The target is a DUF503 domain-containing protein from a Gammaproteobacteria bacterium.

Target sequence: MTGEIDDRLSGDRAALAAGHSGQIVFIAIELLIPMSDSLKAKRRVVKGLKDRIRARLNASVAEIGYLEQWQRALIGVAMIGNDRVYLEQGASALESLSRETAGAELLGFHLEWL

Starting antibody Fv, with VH and VL each numbered sequentially: VH: QVQLQESGPGLVKPSETLSLTCTVSGGPVVARGYAWGWIRQPPGKGLEWIGSIYANDYTFYNPSLKSRVTISVDTSKNQFSLKMNSMTAADTAVYYCARAELVSARGRVRKTIYVFEYWGQGTLVTVSS VL: QSALTQPPSVSGAPGQRVAISCTGSSANILAGFTIHWYQQLPRTAPKLLIYGNSNRASGVPDRFSGSQSGTSASLVITGLQPEDEADYFCQSYQFFTFIFVFGTGTKVTVL

Computed backbone of the complex, before any changes:
Amino acid sequence: MTGEIDDRLSGDRAALAAGHSGQIVFIAIELLIPMSDSLKAKRRVVKGLKDRIRARLNASVAEIGYLEQWQRALIGVAMIGNDRVYLEQGASALESLSRETAGAELLGFHLEWL
Amino acid sequence: QVQLQESGPGLVKPSETLSLTCTVSGGPVVARGYAWGWIRQPPGKGLEWIGSIYANDYTFYNPSLKSRVTISVDTSKNQFSLKMNSMTAADTAVYYCARAELVSARGRVRKTIYVFEYWGQGTLVTVSS
Amino acid sequence: QSALTQPPSVSGAPGQRVAISCTGSSANILAGFTIHWYQQLPRTAPKLLIYGNSNRASGVPDRFSGSQSGTSASLVITGLQPEDEADYFCQSYQFFTFIFVFGTGTKVTVL
């Protein structure tokens, strides 16, 4: 008994995940902010989108690229769950939010399962 | 249905600047989810992307051409344009304008990406003395 | 800048199967390798055939199919028809740089 428990409790991440259905999706969202004339103006638009994402989805969200550019932003979004269909529905809602964001143009949307 | 038509000179002297215009009909040149590109093809050779313009004023260029190329939009005429400086015989090609559309692609990984779906008929530009 | 290599030509008789490879020089470890395919009939503009590796554009017959594995992609034409005689170009889209790179092109000859 103790030997079996010791293997499962030894801290091996692969053994910990065995037999479970956890899924992680990463989404990269590229935006153009055409009317932005400063980093501050860009960050206002990006913050608005990030706040709407957090309000609608159980997601971790951050600006992850083009941090010093006034008119471009790369937004990273991560979601975790146990149901791929539910996570795909979240991704579709996220794409819609991105397309509808005032002051931004969607340039690309890339979903990857990890 | 959107249509694109290239116009400009067919002959350019070495070292001069090429100016081409693409007239867009059947839709506005300023629209969300579209980008406007220039692609060229030397006679008997392959296609080379020159650059694209998004949201009427934000541009991306082929790095090998970036120093010589400007793409711009004229919303009042519903047109976008290519200017290419310092032309040489190597720049002799058919020049196409095209609209890129942001489309969702299915597969193992979901992507929403730009693809050139609508093309003009092309215009031959010869660089010769 | 990355190059996309295609065979210069392939040929087949009517009704046969031909395949066109498109090979990139750089690996893509997370984002996947995304390829579009264009058909260019003589003295005409390119026409979109396949997008996003395997999605047929509107009006493209089922006999055209695309696939991708690693840094290589393939366009397959089954039931080859005389009107399929054309040049075929693959094209990659580099997500984070917005660089479009065309392949070297393949001439398909129908015997």

All structures and outcomes here are computed by structure prediction, and none has been measured in an assay.

The first variant combines VH p.Lys111His and p.Tyr114Leu and is a far poorer predicted binder than the starting design. In CDR-H3, the lysine lies against target His110, while the tyrosine touches target Leu107 and hydrogen-bonds to the backbone of target Leu106. The variant has no reliable pose, so neither edit can be singled out.

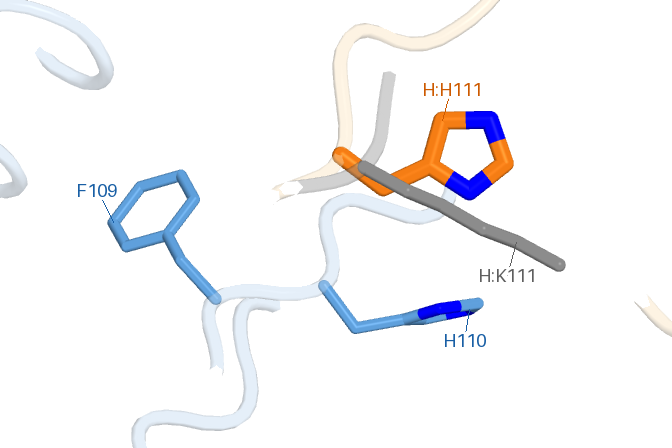
VH p.Lys111His on the earlier pose, with the old side chain gray, the new one orange and target Phe109 and His110 blue. In every panel, a dashed line is a polar contact in that particular model; the text counts only contacts that most of the models share.

VH p.Arg32Tyr, p.Phe60Gln and p.Ser104Asn also give a far poorer predicted binder. VH Arg32, in CDR-H1, forms a salt bridge with target Glu105, which neutral tyrosine cannot reproduce. VH Phe60 rests on target Arg72, and VH Ser104 only grazes the target. No dependable complex emerges.

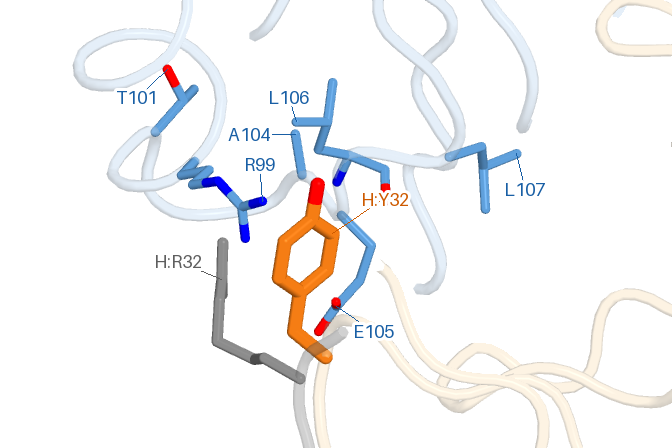
VH p.Arg32Tyr on the earlier pose, with target Arg99, Thr101 and Ala104 to Leu107.

With VH p.Gly33Ser, VL p.Ala31His and VL p.Phe95Ala, the Fv is a much poorer predicted binder. The first two positions make little contact, but VL Phe95, in CDR-L3, covers target Ala28, Glu30, Gly108 and His110. Alanine could leave this strand surface uncovered, although the uncertain pose cannot confirm it.

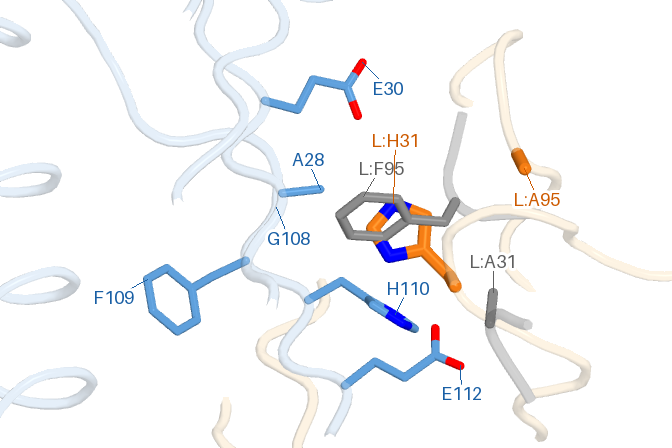
VL p.Phe95Ala and p.Ala31His near target Ala28, Glu30, Gly108 to His110 and Glu112.

VH p.Arg32Gly alone yields a far poorer predicted binder. Glycine can supply neither the salt bridge to target Glu105 nor the side-chain hydrogen bonds to the backbone of target Arg99 and Ala104. The pose becomes unreliable, suggesting that this arginine is an anchor.

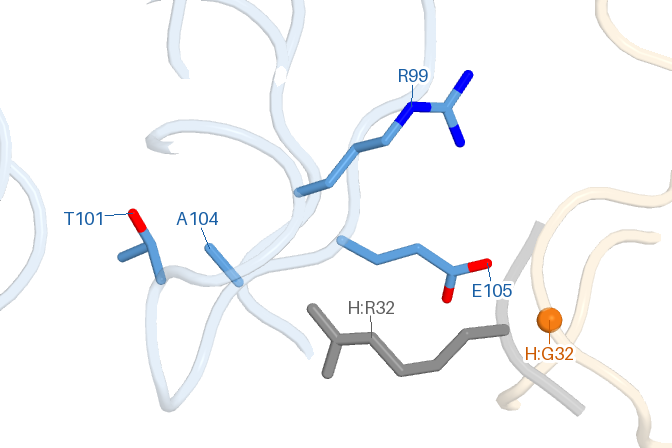
VH p.Arg32Gly near target Arg99, Thr101, Ala104 and Glu105.

Pairing VH p.Tyr54Arg with VL p.Phe96Leu makes a much poorer predicted binder. The original rings contact target Leu107 and Leu74, respectively. A charge beside one leucine or reduced coverage of the other might explain why no convincing pose forms.

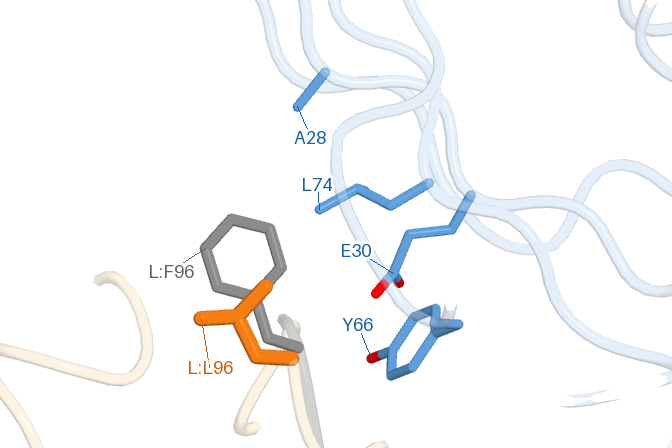
VL p.Phe96Leu on the earlier pose, with target Ala28, Glu30, Tyr66 and Leu74.

The VH p.Tyr114Pro variant is a comparable predicted binder and is not kept. Proline gives up the hydrogen bond to target Leu106 and only brushes target Leu107, while VH Phe60 loses contact with target Arg72. The tyrosine's contacts thus appear dispensable.

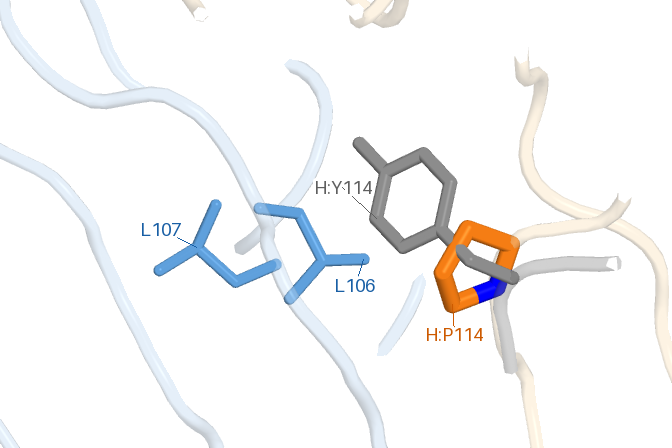
VH p.Tyr114Pro beside target Leu106 and Leu107.

A variant carrying VH p.Arg32Leu, VH p.Tyr58Trp and VL p.Tyr93Phe is a far poorer predicted binder. VH Tyr58, in CDR-H2, sits against target Leu32, Gln71 and Arg72, whereas VL Tyr93 makes little contact. Losing the arginine could suffice to unsettle the pose, so the aromatic exchanges cannot be judged.

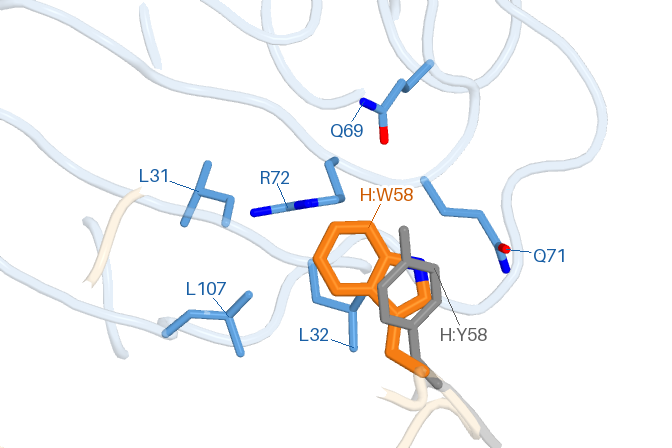
VH p.Tyr58Trp on the earlier pose, with target Leu31, Leu32, Gln69, Gln71, Arg72 and Leu107.

Together, VH p.Arg108Ile, p.Val109Thr and p.Thr112Phe produce a much poorer predicted binder. Of these CDR-H3 residues, only VH Thr112 is closely engaged, hydrogen-bonding to target Glu95 and pairing backbones with target Phe109. A ring may be too bulky here, though there is no trustworthy pose to inspect.

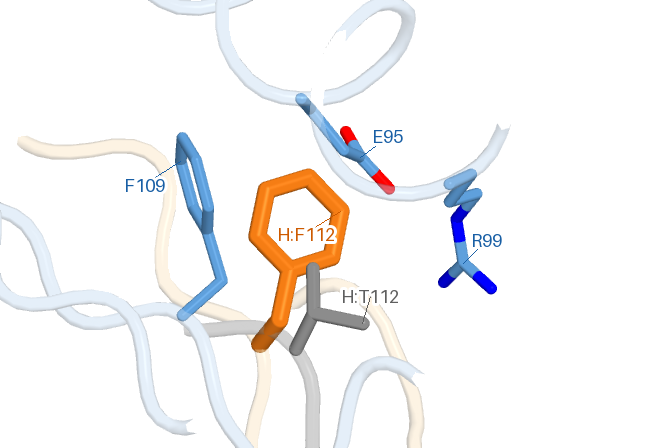
VH p.Thr112Phe near target Glu95, Arg99 and Phe109.

VH p.Val109Ser gives a better predicted binder and becomes the best design so far. Valine merely skims the target strand from His110 to Glu112, whereas serine hydrogen-bonds to the backbone of target Leu111. VH Arg110 also settles against target Ser92. A small polar residue seems to suit this exposed backbone.

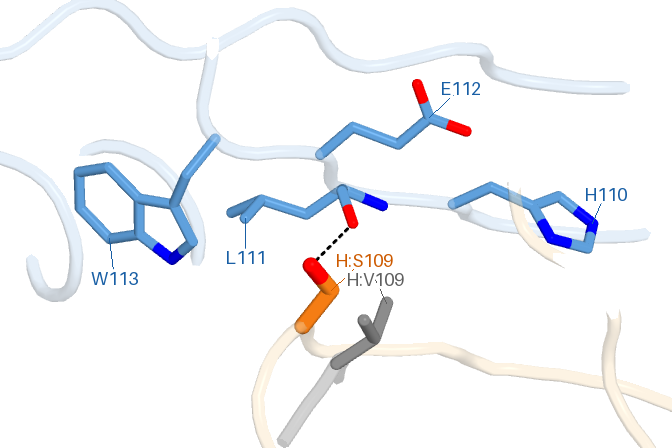
VH p.Val109Ser beside target His110 to Trp113.

Adding VH p.Leu102Phe and p.Tyr114Glu results in a far poorer predicted binder than the best design so far. The leucine fits against target Arg99 and Leu106, and the tyrosine against target Leu107. Crowding by the new ring or a charge beside a leucine could account for the unresolved pose.

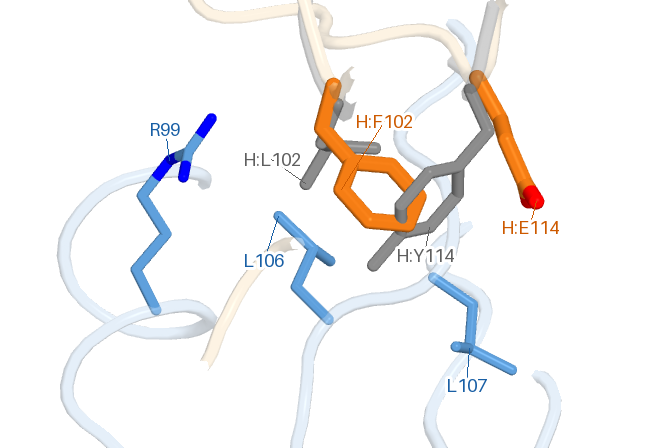
VH p.Leu102Phe and p.Tyr114Glu on the earlier pose, with target Arg99, Leu106 and Leu107.

With VH p.Lys111Tyr and VL p.Phe98Gly, the Fv is a better predicted binder, and both edits are carried forward. Tyrosine packs against target His110, which lysine only grazes in the preceding best design. Glycine gives up contact with target Leu107, but its backbone hydrogen-bonds to target Tyr66, as does that of VL Phe95. VH Phe60 now reaches target Leu107, and VL Tyr93 bonds to target Arg72. Removing the VL ring may let the loop seat more closely, but either edit could drive the gain.

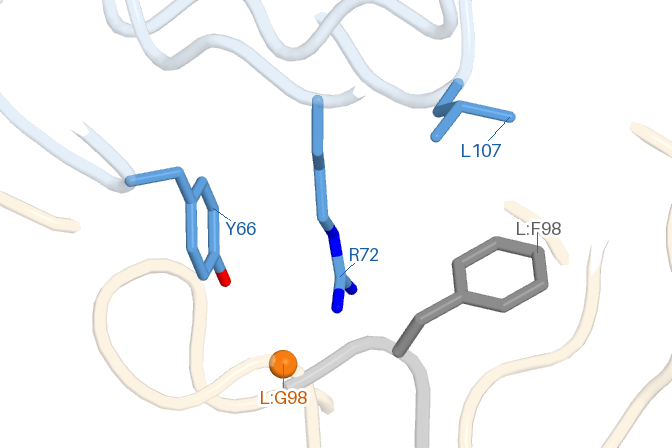
VL p.Phe98Gly near target Tyr66, Arg72 and Leu107.

The combination of VH p.Ser104Thr, p.Arg110Tyr and p.Thr112Val is a better predicted binder and becomes the best design so far. All three meet Glu95 on a target helix. VH Thr104 gains a hydrogen bond to it, VH Tyr110 replaces a salt bridge with a hydrogen bond, and VH Val112 trades a hydrogen bond for packing. The tyrosine also reaches target Ala91, and backbone pairing with target Phe109 and Leu111 persists. Close fit may matter more than charge here, although the edits share the credit.

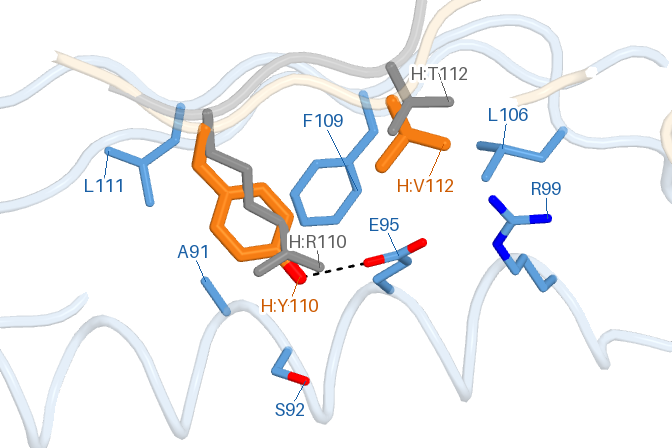
VH p.Arg110Tyr and p.Thr112Val with target Ala91, Ser92, Glu95, Arg99, Leu106, Phe109 and Leu111.

VH p.Tyr54Asp, VH p.Ala55Pro and VL p.Phe95Asp make a far poorer predicted binder. Acids replace the rings lying on target Leu107 and on target Gly108 and His110, while proline constrains CDR-H2 beside target Pro34. Burying charge is a plausible cost, but no reliable pose is available.

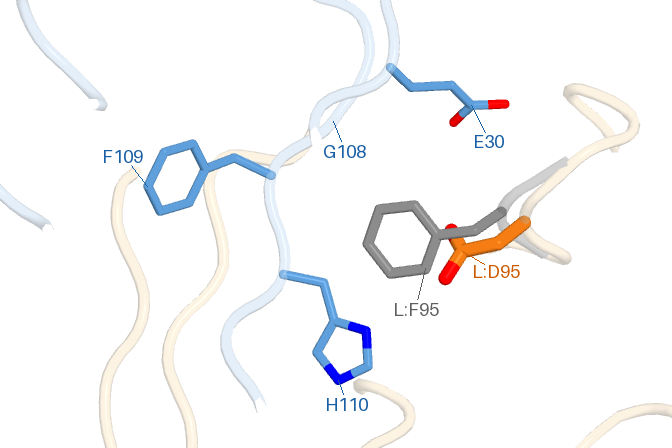
VL p.Phe95Asp on the earlier pose, with target Glu30 and Gly108 to His110.

VL p.Phe95Leu with p.Thr97Ile is about as good a predicted binder as the best design so far, which stays in place. Leucine preserves the contacts with target Gly108 and His110, so an aromatic ring seems unnecessary. Isoleucine, like threonine, only skims target Tyr66.

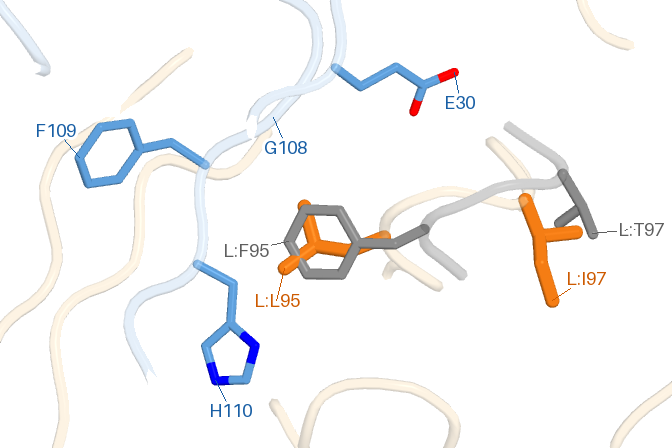
VL p.Phe95Leu and p.Thr97Ile, with target Glu30 and Gly108 to His110.

A better predicted binder results from VL p.Ala31Gly and p.Phe95Ile, and both edits are kept. Isoleucine retains target His110 and trades target Gly108 for Glu30 and Leu74, while glycine remains peripheral. The pose shifts, with VH Asn56 bonding to target Glu105 and VH Arg32 releasing the backbone of target Arg99 and Thr101. The gain may reflect this reseating and cannot be assigned to one edit.

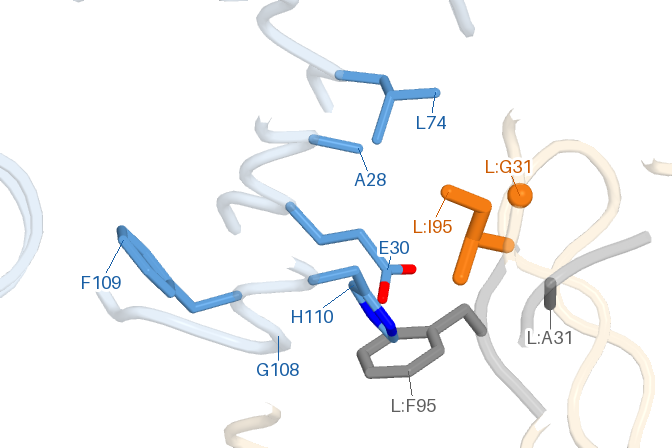
VL p.Phe95Ile and p.Ala31Gly near target Ala28, Glu30, Leu74 and Gly108 to His110.

Combining VH p.Glu117Val with VL p.Leu30Arg gives a poorer predicted binder. Neither residue at VH 117 makes steady contact. In CDR-L1, leucine rests on target Phe26 but arginine does not, and hydrogen bonds to target Glu105 and Tyr66 lapse elsewhere. The lost hydrophobic contact is a likely contributor.

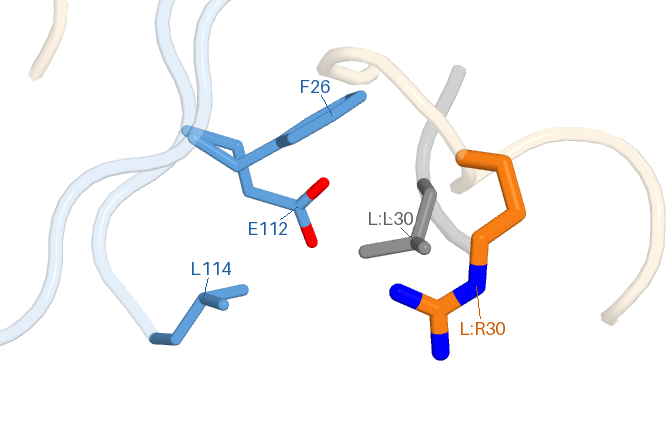
VL p.Leu30Arg near target Phe26, Glu112 and Leu114.

The overall best design carries VH p.Ser104Thr, p.Val109Ser, p.Arg110Tyr, p.Lys111Tyr and p.Thr112Val, with VL p.Ala31Gly, p.Phe95Ile and p.Phe98Gly. It is a far better predicted binder than the start, with a confidently modelled interface.

Final sequence: VH: QVQLQESGPGLVKPSETLSLTCTVSGGPVVARGYAWGWIRQPPGKGLEWIGSIYANDYTFYNPSLKSRVTISVDTSKNQFSLKMNSMTAADTAVYYCARAELVTARGRSYYVIYVFEYWGQGTLVTVSS VL: QSALTQPPSVSGAPGQRVAISCTGSSANILGGFTIHWYQQLPRTAPKLLIYGNSNRASGVPDRFSGSQSGTSASLVITGLQPEDEADYFCQSYQIFTGIFVFGTGTKVTVL

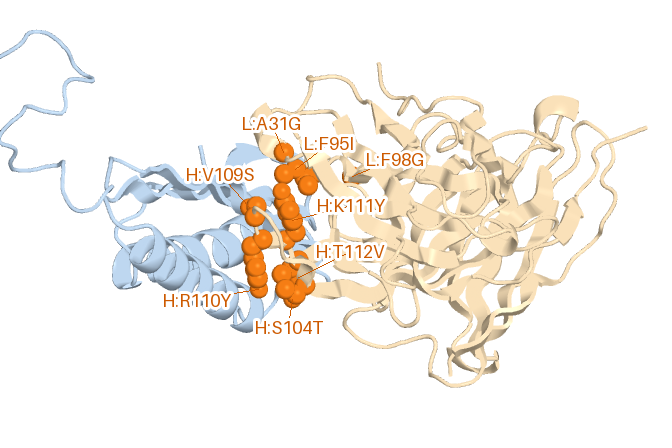
The final complex, with the target pale blue, the binder pale orange and side chains that differ from the start as orange spheres.

The predictions favor a CDR-H3 that pairs with the target backbone at Phe109 and Leu111, with a small hydroxyl side chain at VH 109, tyrosines at VH 110 and 111, and a compact residue at VH 112. They favor arginine at VH 32 opposite target Glu105, and retaining the rings at VH 54, 58 and 60 around target Leu32, Arg72 and Leu107. In VL, they favor hydrophobic residues at 30, 95 and 96, covering target Phe26, Leu74 and His110, with glycine at 98 as the CDR-L3 backbone meets target Tyr66. The clearest edit to avoid is removal of VH Arg32. Charges on the hydrophobic contacts, alanine at VL 95 and added bulk at VH 102 or 112 also appear unfavorable, although each occurs only alongside other edits.